Mutating a minibinder against an Echinococcus protein

The target is an expressed conserved protein from Echinococcus, or possibly one domain of it.

Target sequence: MPLFIHWLVRFNKIDDFIRCWGDLEGHQSERALADLLMEQSRELLQEVFASSAGLPILPRVLKCLLTASSEDPQRVINTLQAISSSENFELVALFLSDEEKTLINRIFEVLENSTVTPINSCLRKQWNPA

Starting minibinder: SARAQYRRAMRAFRRFKRRVRPSPGGGSVDDIEFLMALAERFAEMIREFIAELEEEEDEEEEEEEELEEEKEELEEIMEALEEVREELRRRQ

Backbone model:
């Protein structure tokens, strides 16, 4: 199970990331999962959320990012930007559940309280298309 | 409004469904799985919209007609989703 003894592994392939995520889910803290997620390259995250693998994990991803939002706001912002830059993210955003919308609102609320500068309006619109 | 958001989602879903429709040399397995994930979320959105309309069902006949139309659309989407699930089983 703990195959990455050096912790924050960067993955090059969607399947490897998803397998690791699934193995760790339920066994690691949400903050540890957030740190794993925030370590991934922009390109890997874009590929995950442009694929069929992204939607099923999105609620947990948001829950994990919420736990890091006060301590690591810039890394959370960078991660949200990477996800929202994925191909077809407009479709993903239109089909967000009420749970996901609630988590997103909480994340942005915490980020705004944790940074000096206002959050980019483009990022807000990408995650709140209505 | 919730109705406007529903219509945007419906158009986006139909557009994407057409892009991944099976044909000789058609969409990949991953595109079909992505379509299935979107369809499942859309079905949830439709159920929530219908629940809102039913909460207001004492109001007018126009809302009852819209409710029946949305229920028919949901049935069509669920049938399409089941066809996608069967195709995925055959490919695995």
């Amino acid at each position: 199970m703990p195959l990455f003894i050096h912790w924050l592994v960067r993955f090059n392939k969607i399947d490897d990331f998803i397998r690791c995520w699934g193995d760790l889910e339920g066994h690691q803290s949400e903050r540890a999962l957030a740190d794993l997620l925030m370590e991934q390259s922009r390109e890997l995250l874009q590929e995950v959320f442009a694929s069929s693998a992204g939607l099923p994990i999105l609620p947990r991803v948001l829950k994990c990012l919420l736990t890091a939002s006060s301590e690591d706001p810039q890394r959370v912002i960078n991660t949200l930007q990477a996800i929202s830059s994925s191909e077809n993210f407009e479709l993903v955003a239109l089909f967000l559940s009420d749970e996901e919308k609630t988590l997103i609102n909480r994340i942005f609320e915490v980020l705004e309280n944790s940074t000096v500068t206002p959050i980019n309006s483009c990022l807000r619109k990408q995650w709140n298309p209505a | 409004s919730a109705r406007a958001q529903y219509r945007r989602a419906m158009r986006a879903f139909r557009r994407f469904k057409r892009r991944v429709r099976p044909s000789p040399g058609g969409g990949s397995v991953d595109d079909i799985e992505f379509l299935m994930a979107l369809a499942e979320r859309f079905a949830e959105m439709i159920r929530e919209f219908i629940a809102e309309l039913e909460e207001e069902e004492d109001e007018e006949e126009e809302e009852e007609e819209e409710l029946e139309e949305e229920k028919e659309e949901l049935e069509e989407i669920m049938e399409a989703l089941e066809e996608v699930r069967e195709e995925l089983r055959r490919r695995q």

All the structures and effects on binding described here come from computational prediction, not from measurements at the bench.

Round 1 tests M45F. Met45, on the binder's second helix, rests against the target's Phe95. The mutant ranks worse than the starting design, which remains the working design. The model cannot settle on a bound arrangement, so there are no new contacts to inspect. Both side chains are hydrophobic, which suggests that a rigid ring fits this spot less well than flexible methionine.

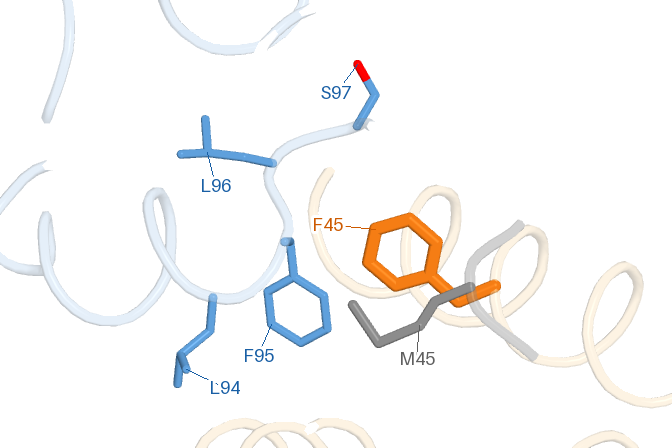
M45F near the target's Leu94, Phe95 and Leu96, with the old side chain gray, the new one orange and target residues blue. Throughout, dashed lines are the polar contacts of just the one model drawn; the description keeps to bonds found in a majority of the models.

Round 2 makes R41Y on the same helix. Arg41 lies against the target's Leu55 and Phe95, hydrogen-bonds to the backbone of both, and forms a salt bridge with the target's Glu100. The calculation strongly disfavors the mutation and yields no reliable complex. Tyrosine offers a hydrophobic surface, but it has no positive charge and probably cannot replace the hydrogen bonds of arginine's guanidinium group.

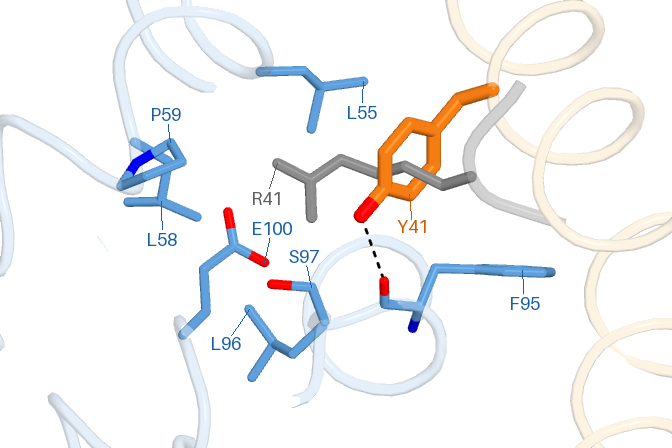
R41Y among the target's Leu55, Phe95 and Glu100.

In round 3 the mutation is F34L. Phe34, earlier on the second helix, touches the target's Ser51, Ser52, Leu55, Asn88 and Val92. This variant outperforms the starting design in silico and becomes the working design. Leu34 touches only Ser52, and the binder's Ala37 loses contact with the target's Leu55. A smaller side chain may sit more easily beside these partly polar loops, but the reduced contacts do not themselves explain the gain.

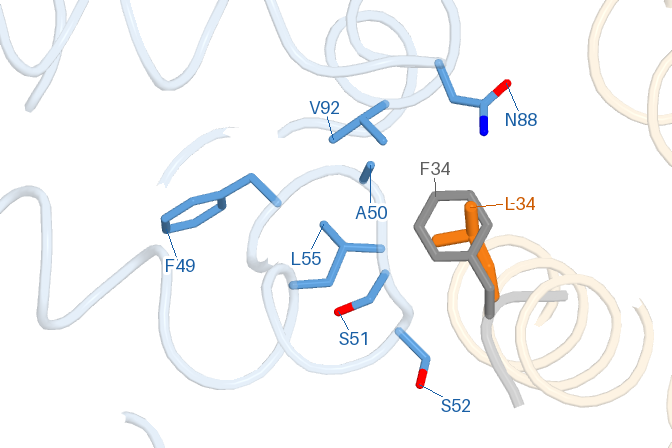
F34L beside the target's Ser51, Ser52, Leu55, Asn88 and Val92.

Round 4 combines A9I+R19L+R41M. On the binder's first helix, Ala9 touches the target's Phe95 and Arg19 hydrogen-bonds to the target's Asn88, while Arg41 holds its backbone bonds and salt bridge. The combination is far inferior by the score, and its placement on the target is uncertain. Losing the polar head of Arg41 is a plausible cause, given round 2, but the three effects cannot be separated.

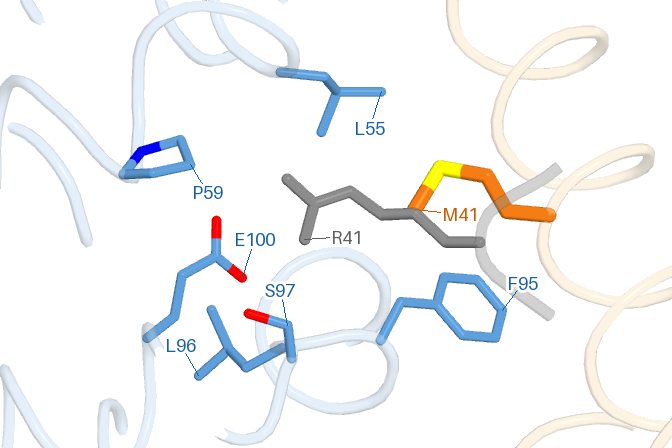
R41M with the target's Leu55, Phe95 and Glu100.

Round 5 brings G27A to the loop between the binder's first two helices, where Gly27 has no persistent contact with the target. The ranking is essentially unchanged, and the working design keeps glycine. Ala27 also stays clear of the target, and the loop seems to tolerate the added methyl group.

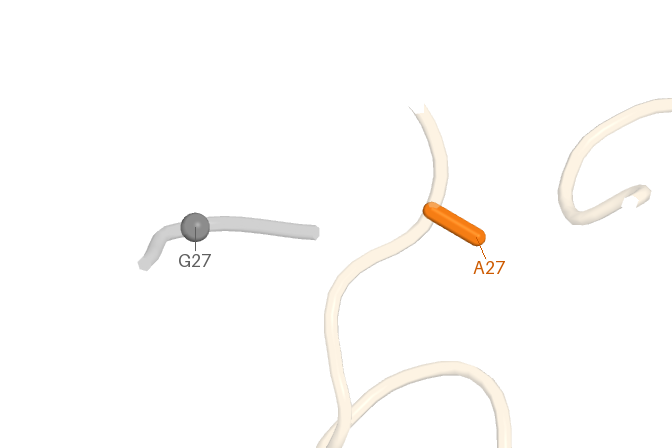
G27A, with the old binder overlaid on the new pose and no target residue near enough to draw.

Round 6 introduces F16M on the first helix, where Phe16 leans on the target's Leu91. The mutant is expected to be a weaker binder. Met16 makes no lasting contact, and the surroundings shift. The binder's Leu38 picks up the target's Val92, but its Asp30 and Glu33 lose their respective contacts with Ser51 and Ser52, and its Asp31 approaches the target's similarly charged Glu87. The broad ring probably covers Leu91 in a way that a slender chain cannot.

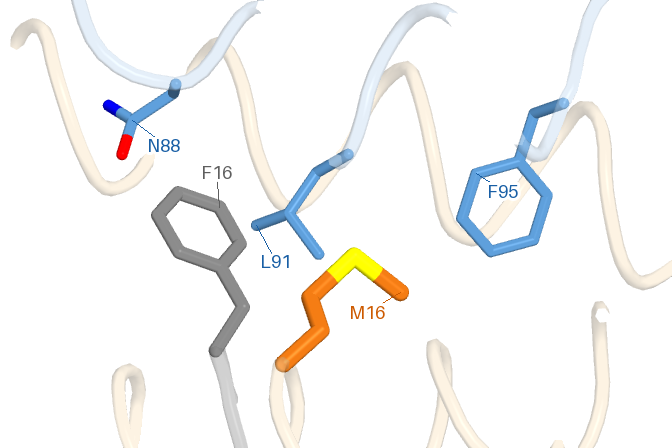
F16M near the target's Asn88, Leu91 and Phe95.

Round 7 tries A9R, replacing the small first-helix side chain that touches the target's Phe95. The result is about level with the working design, so it is not adopted. Arg9 lies against the target's Leu94 and Phe95 and hydrogen-bonds to the Leu94 backbone. It also brings positive charge near the target's Lys101, and the binder's Asp30 loses Ser51. These gains and costs may cancel.

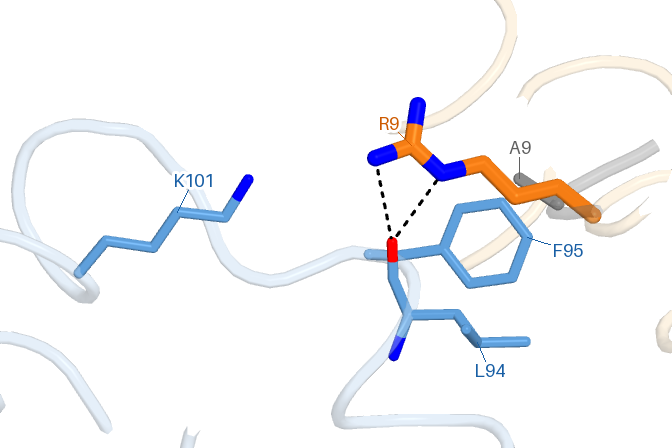
A9R beside the target's Leu94, Phe95 and Lys101.

Round 8 is R41S, at the binder arginine that links the target's Leu55, Phe95 and Glu100. It ranks far worse, with no dependable binding mode. Serine can make hydrogen bonds, but it is uncharged and presumably much too short to reach the same partners.

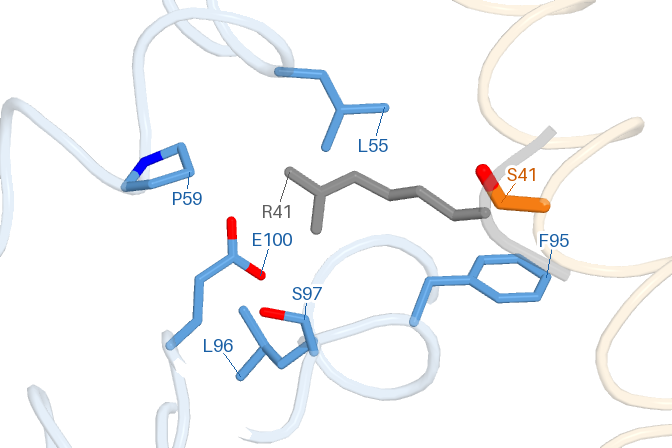
R41S with the target's Leu55, Phe95 and Glu100.

Round 9 puts R41T in place of the same backbone bonds and salt bridge. The variant underperforms by a wide margin in silico, and the model again cannot place it with confidence. Threonine's extra methyl group supplies neither reach nor charge, and its branched shape is also less suited to a helix.

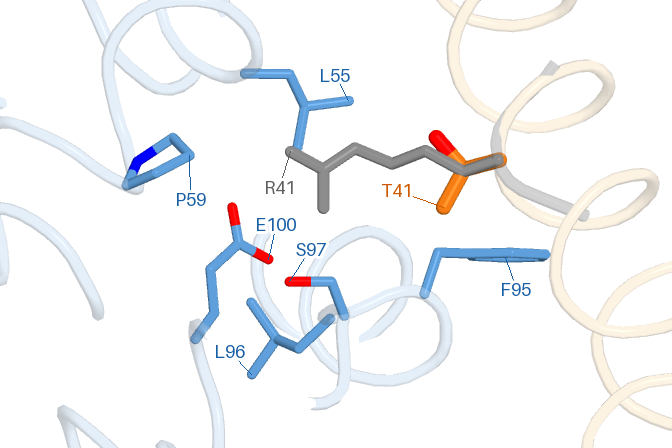
R41T overlaid on the earlier design's pose, near the target's Leu55, Phe95 and Glu100.

Round 10 tests R41W, exchanging the arginine that lies along the target's Leu55 and Phe95 for the largest aromatic residue. It is heavily disfavored by the calculation and gives no trustworthy complex. Since small and large replacements fare alike, the site probably depends on arginine's combination of length, charge and hydrogen-bond donors.

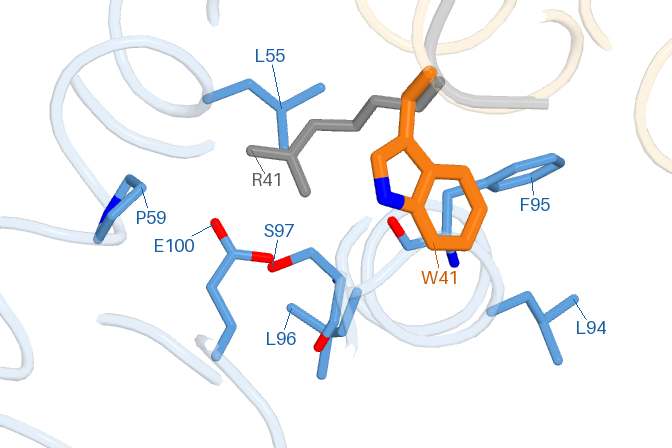
R41W overlaid on the earlier design's pose, among the target's Leu55, Leu94, Phe95 and Glu100.

Round 11 makes L38H. Leu38, on the binder's second helix, nestles among the target's Leu55, Leu91 and Phe95. The mutant is expected to be a much weaker binder, and its position on the target is unresolved. Histidine's polar ring would likely have to shed water here without finding hydrogen-bond partners among these oily side chains.

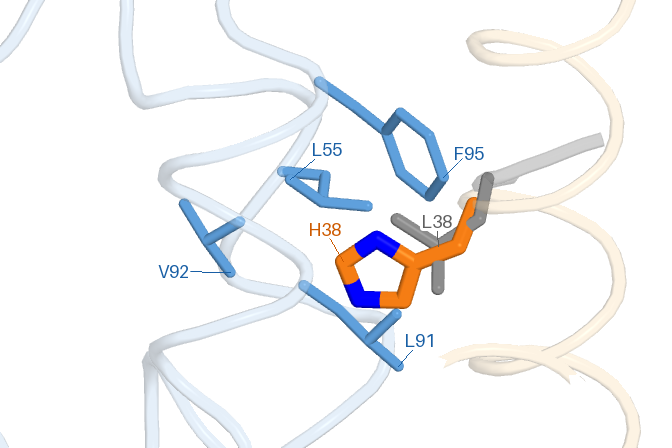
L38H among the target's Leu55, Leu91, Val92 and Phe95.

In round 12 the mutation is A12I, on the first helix, where Ala12 only grazes the target's Leu91 and Leu94. It proves far inferior by the score, with no well-defined complex. Although the neighbors are hydrophobic, there may be too little room for a branched side chain, so a light contact need not signal a cavity to fill.

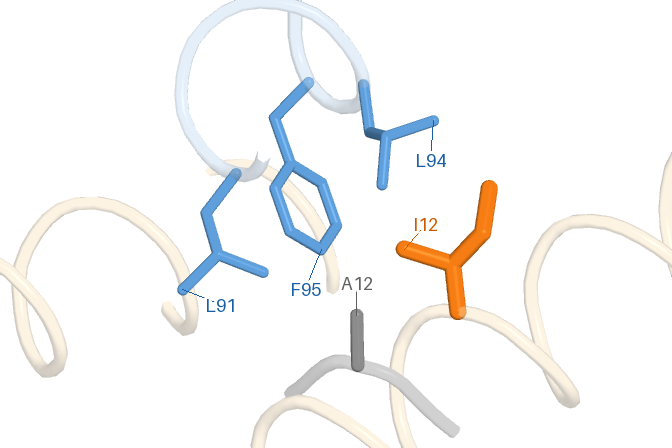
A12I facing the target's Leu91, Leu94 and Phe95.

Round 13 combines R8Q+A9R+E70L. The binder's Arg8 brushes the target's Leu94, Pro129 and Ala130, Ala9 touches its Phe95, and Glu70, on the binder's third helix, has no regular target contact. The combination is strongly favored by the calculation, and all three mutations join F34L in the working design.

Gln8 lightly touches the target's Leu94 and Ala130. Arg9 hydrogen-bonds to the backbone of its Leu94 and Leu96 and rests on Phe95, still close to Lys101. Leu70 stays off the interface, and the binder's Asp30 and Glu33 lose their contacts with the target's Ser51 and Ser52. A9R alone made no real difference, so the gain seems to need at least one of its companions. Removing the charge at position 8 might help Arg9 settle, or Leu70 might stabilize the binder's fold, but neither idea is tested separately.

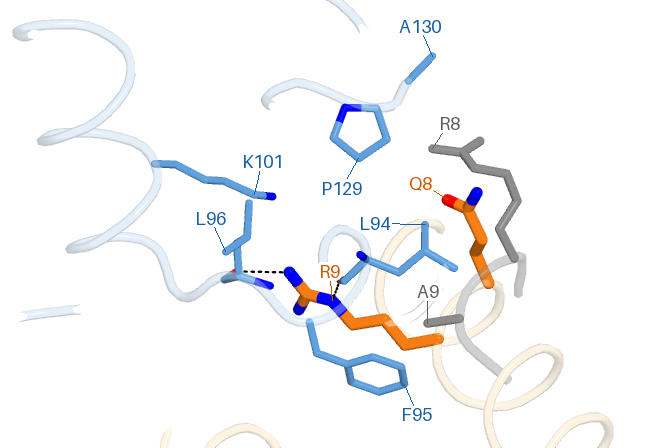
R8Q+A9R near the target's Leu94, Phe95, Leu96 and Lys101.

Round 14 applies M45N to the binder methionine that touches the target's Phe95. The variant ranks much worse. Asn45 no longer keeps contact with the target, probably because it is too short and polar to cover the ring. Together with M45F, this points to a preference for a long, flexible, nonpolar side chain.

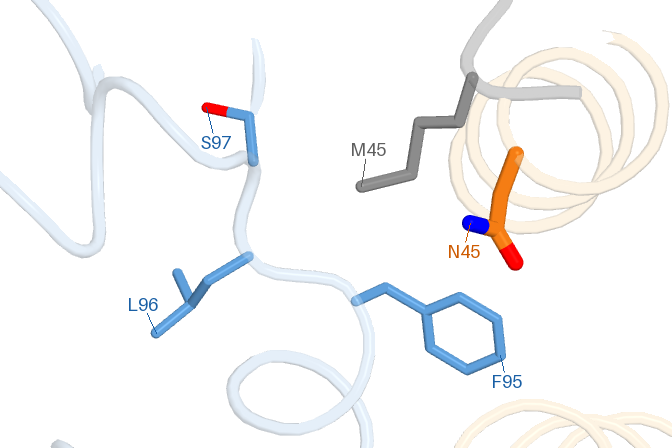
M45N beside the target's Phe95, Leu96 and Ser97.

Round 15 tests S23V in the loop after the binder's first helix, where Ser23 has no sustained target contact. The mutant is superior by the score and becomes the working design. Val23 is also away from the target, so the contacts offer no explanation. Valine might restrict the loop's motion, though that is conjecture.

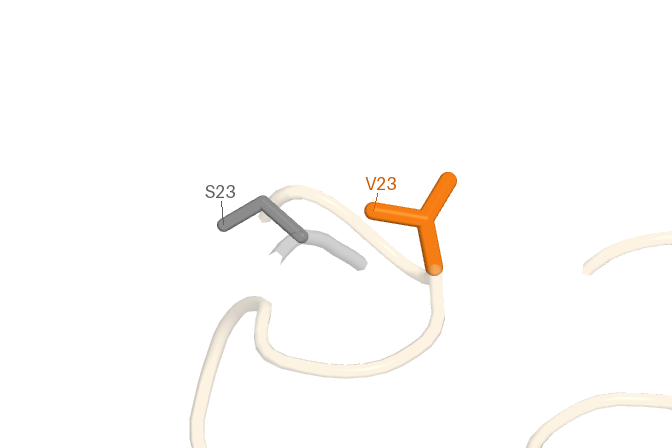
S23V, with the old binder overlaid on the new pose and no target residue close enough to show.

Round 16 reverses a charge with E68K on the binder's third helix, where Glu68 does not engage the target. The score hardly moves, and glutamate stays. Lys68 makes no stable contact either, consistent with a position where either charge is acceptable.

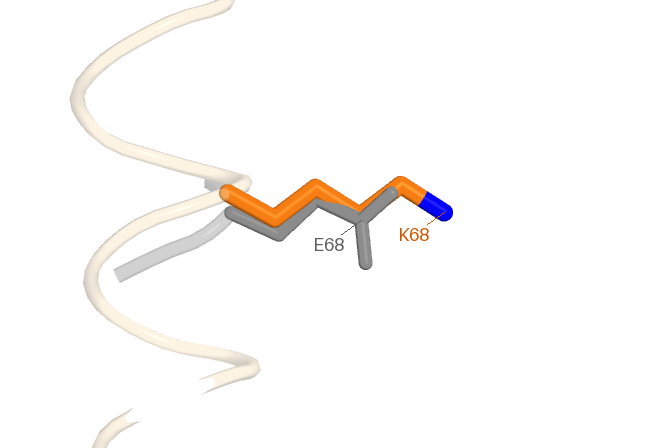
E68K, with no target residue near enough to draw.

Round 17 combines Q5K+F42G+M45N. Gln5, on the binder's first helix, skims the target's Lys101, while Phe42 and Met45 both press on the target's Phe95. The variant falls far behind the working design in silico, without a credible bound structure. M45N was already damaging alone. Glycine would remove more cover from Phe95 and could loosen the helix, and Lys5 might repel Lys101, but their individual costs are unknown.

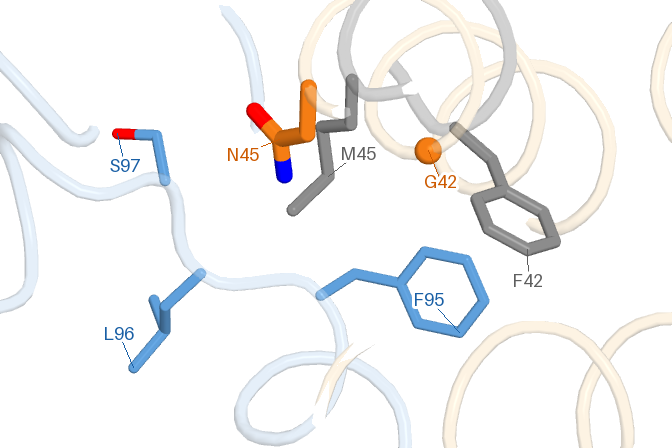
F42G+M45N near the target's Phe95, Leu96 and Ser97.

The best design overall comes from round 15 and carries R8Q+A9R+S23V+F34L+E70L. It ranks far better than the starting design, and its interface is predicted with confidence.

Final sequence: SARAQYRQRMRAFRRFKRRVRPVPGGGSVDDIELLMALAERFAEMIREFIAELEEEEDEEEEEEEELEELKEELEEIMEALEEVREELRRRQ

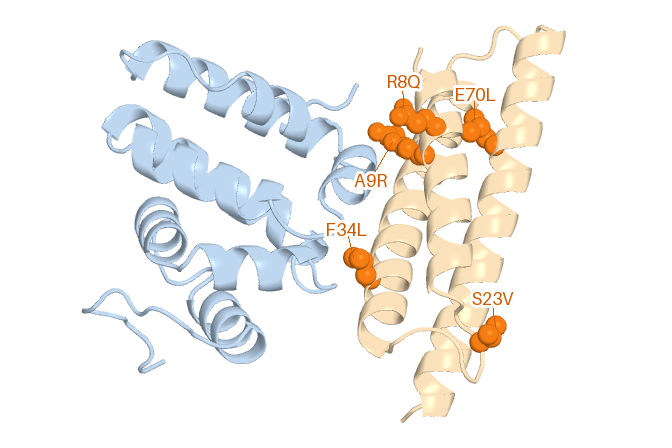
The final complex, with the target pale blue, the binder pale orange and side chains that differ from the start shown as orange spheres.

For this target, the predictions favor a binder that covers the hydrophobic patch of Leu55, Leu91, Leu94 and Phe95 and anchors it with polar bonds. Binder position 41 calls for arginine, which bonds to the backbone of the target's Leu55 and Phe95 and pairs with its Glu100. Around it, the preferred binder residues are leucine at 38, methionine at 45 and phenylalanine at 16. Phe42 also covers the target's Phe95, though it is never mutated alone.

At the edges, the predictions favor leucine over phenylalanine at binder position 34, which ends up against the target's Asn88, also the hydrogen-bond partner of the binder's Arg19. The binder's Gln8 and Arg9 meet the target's Leu94, with Arg9 bonding to its backbone, but they are favored only as a set with Leu70. Val23 helps without touching the target. The calculations argue against replacing Arg41, putting polar side chains at 38 or 45, trading away the ring at 16, or adding bulk at 12 or 45.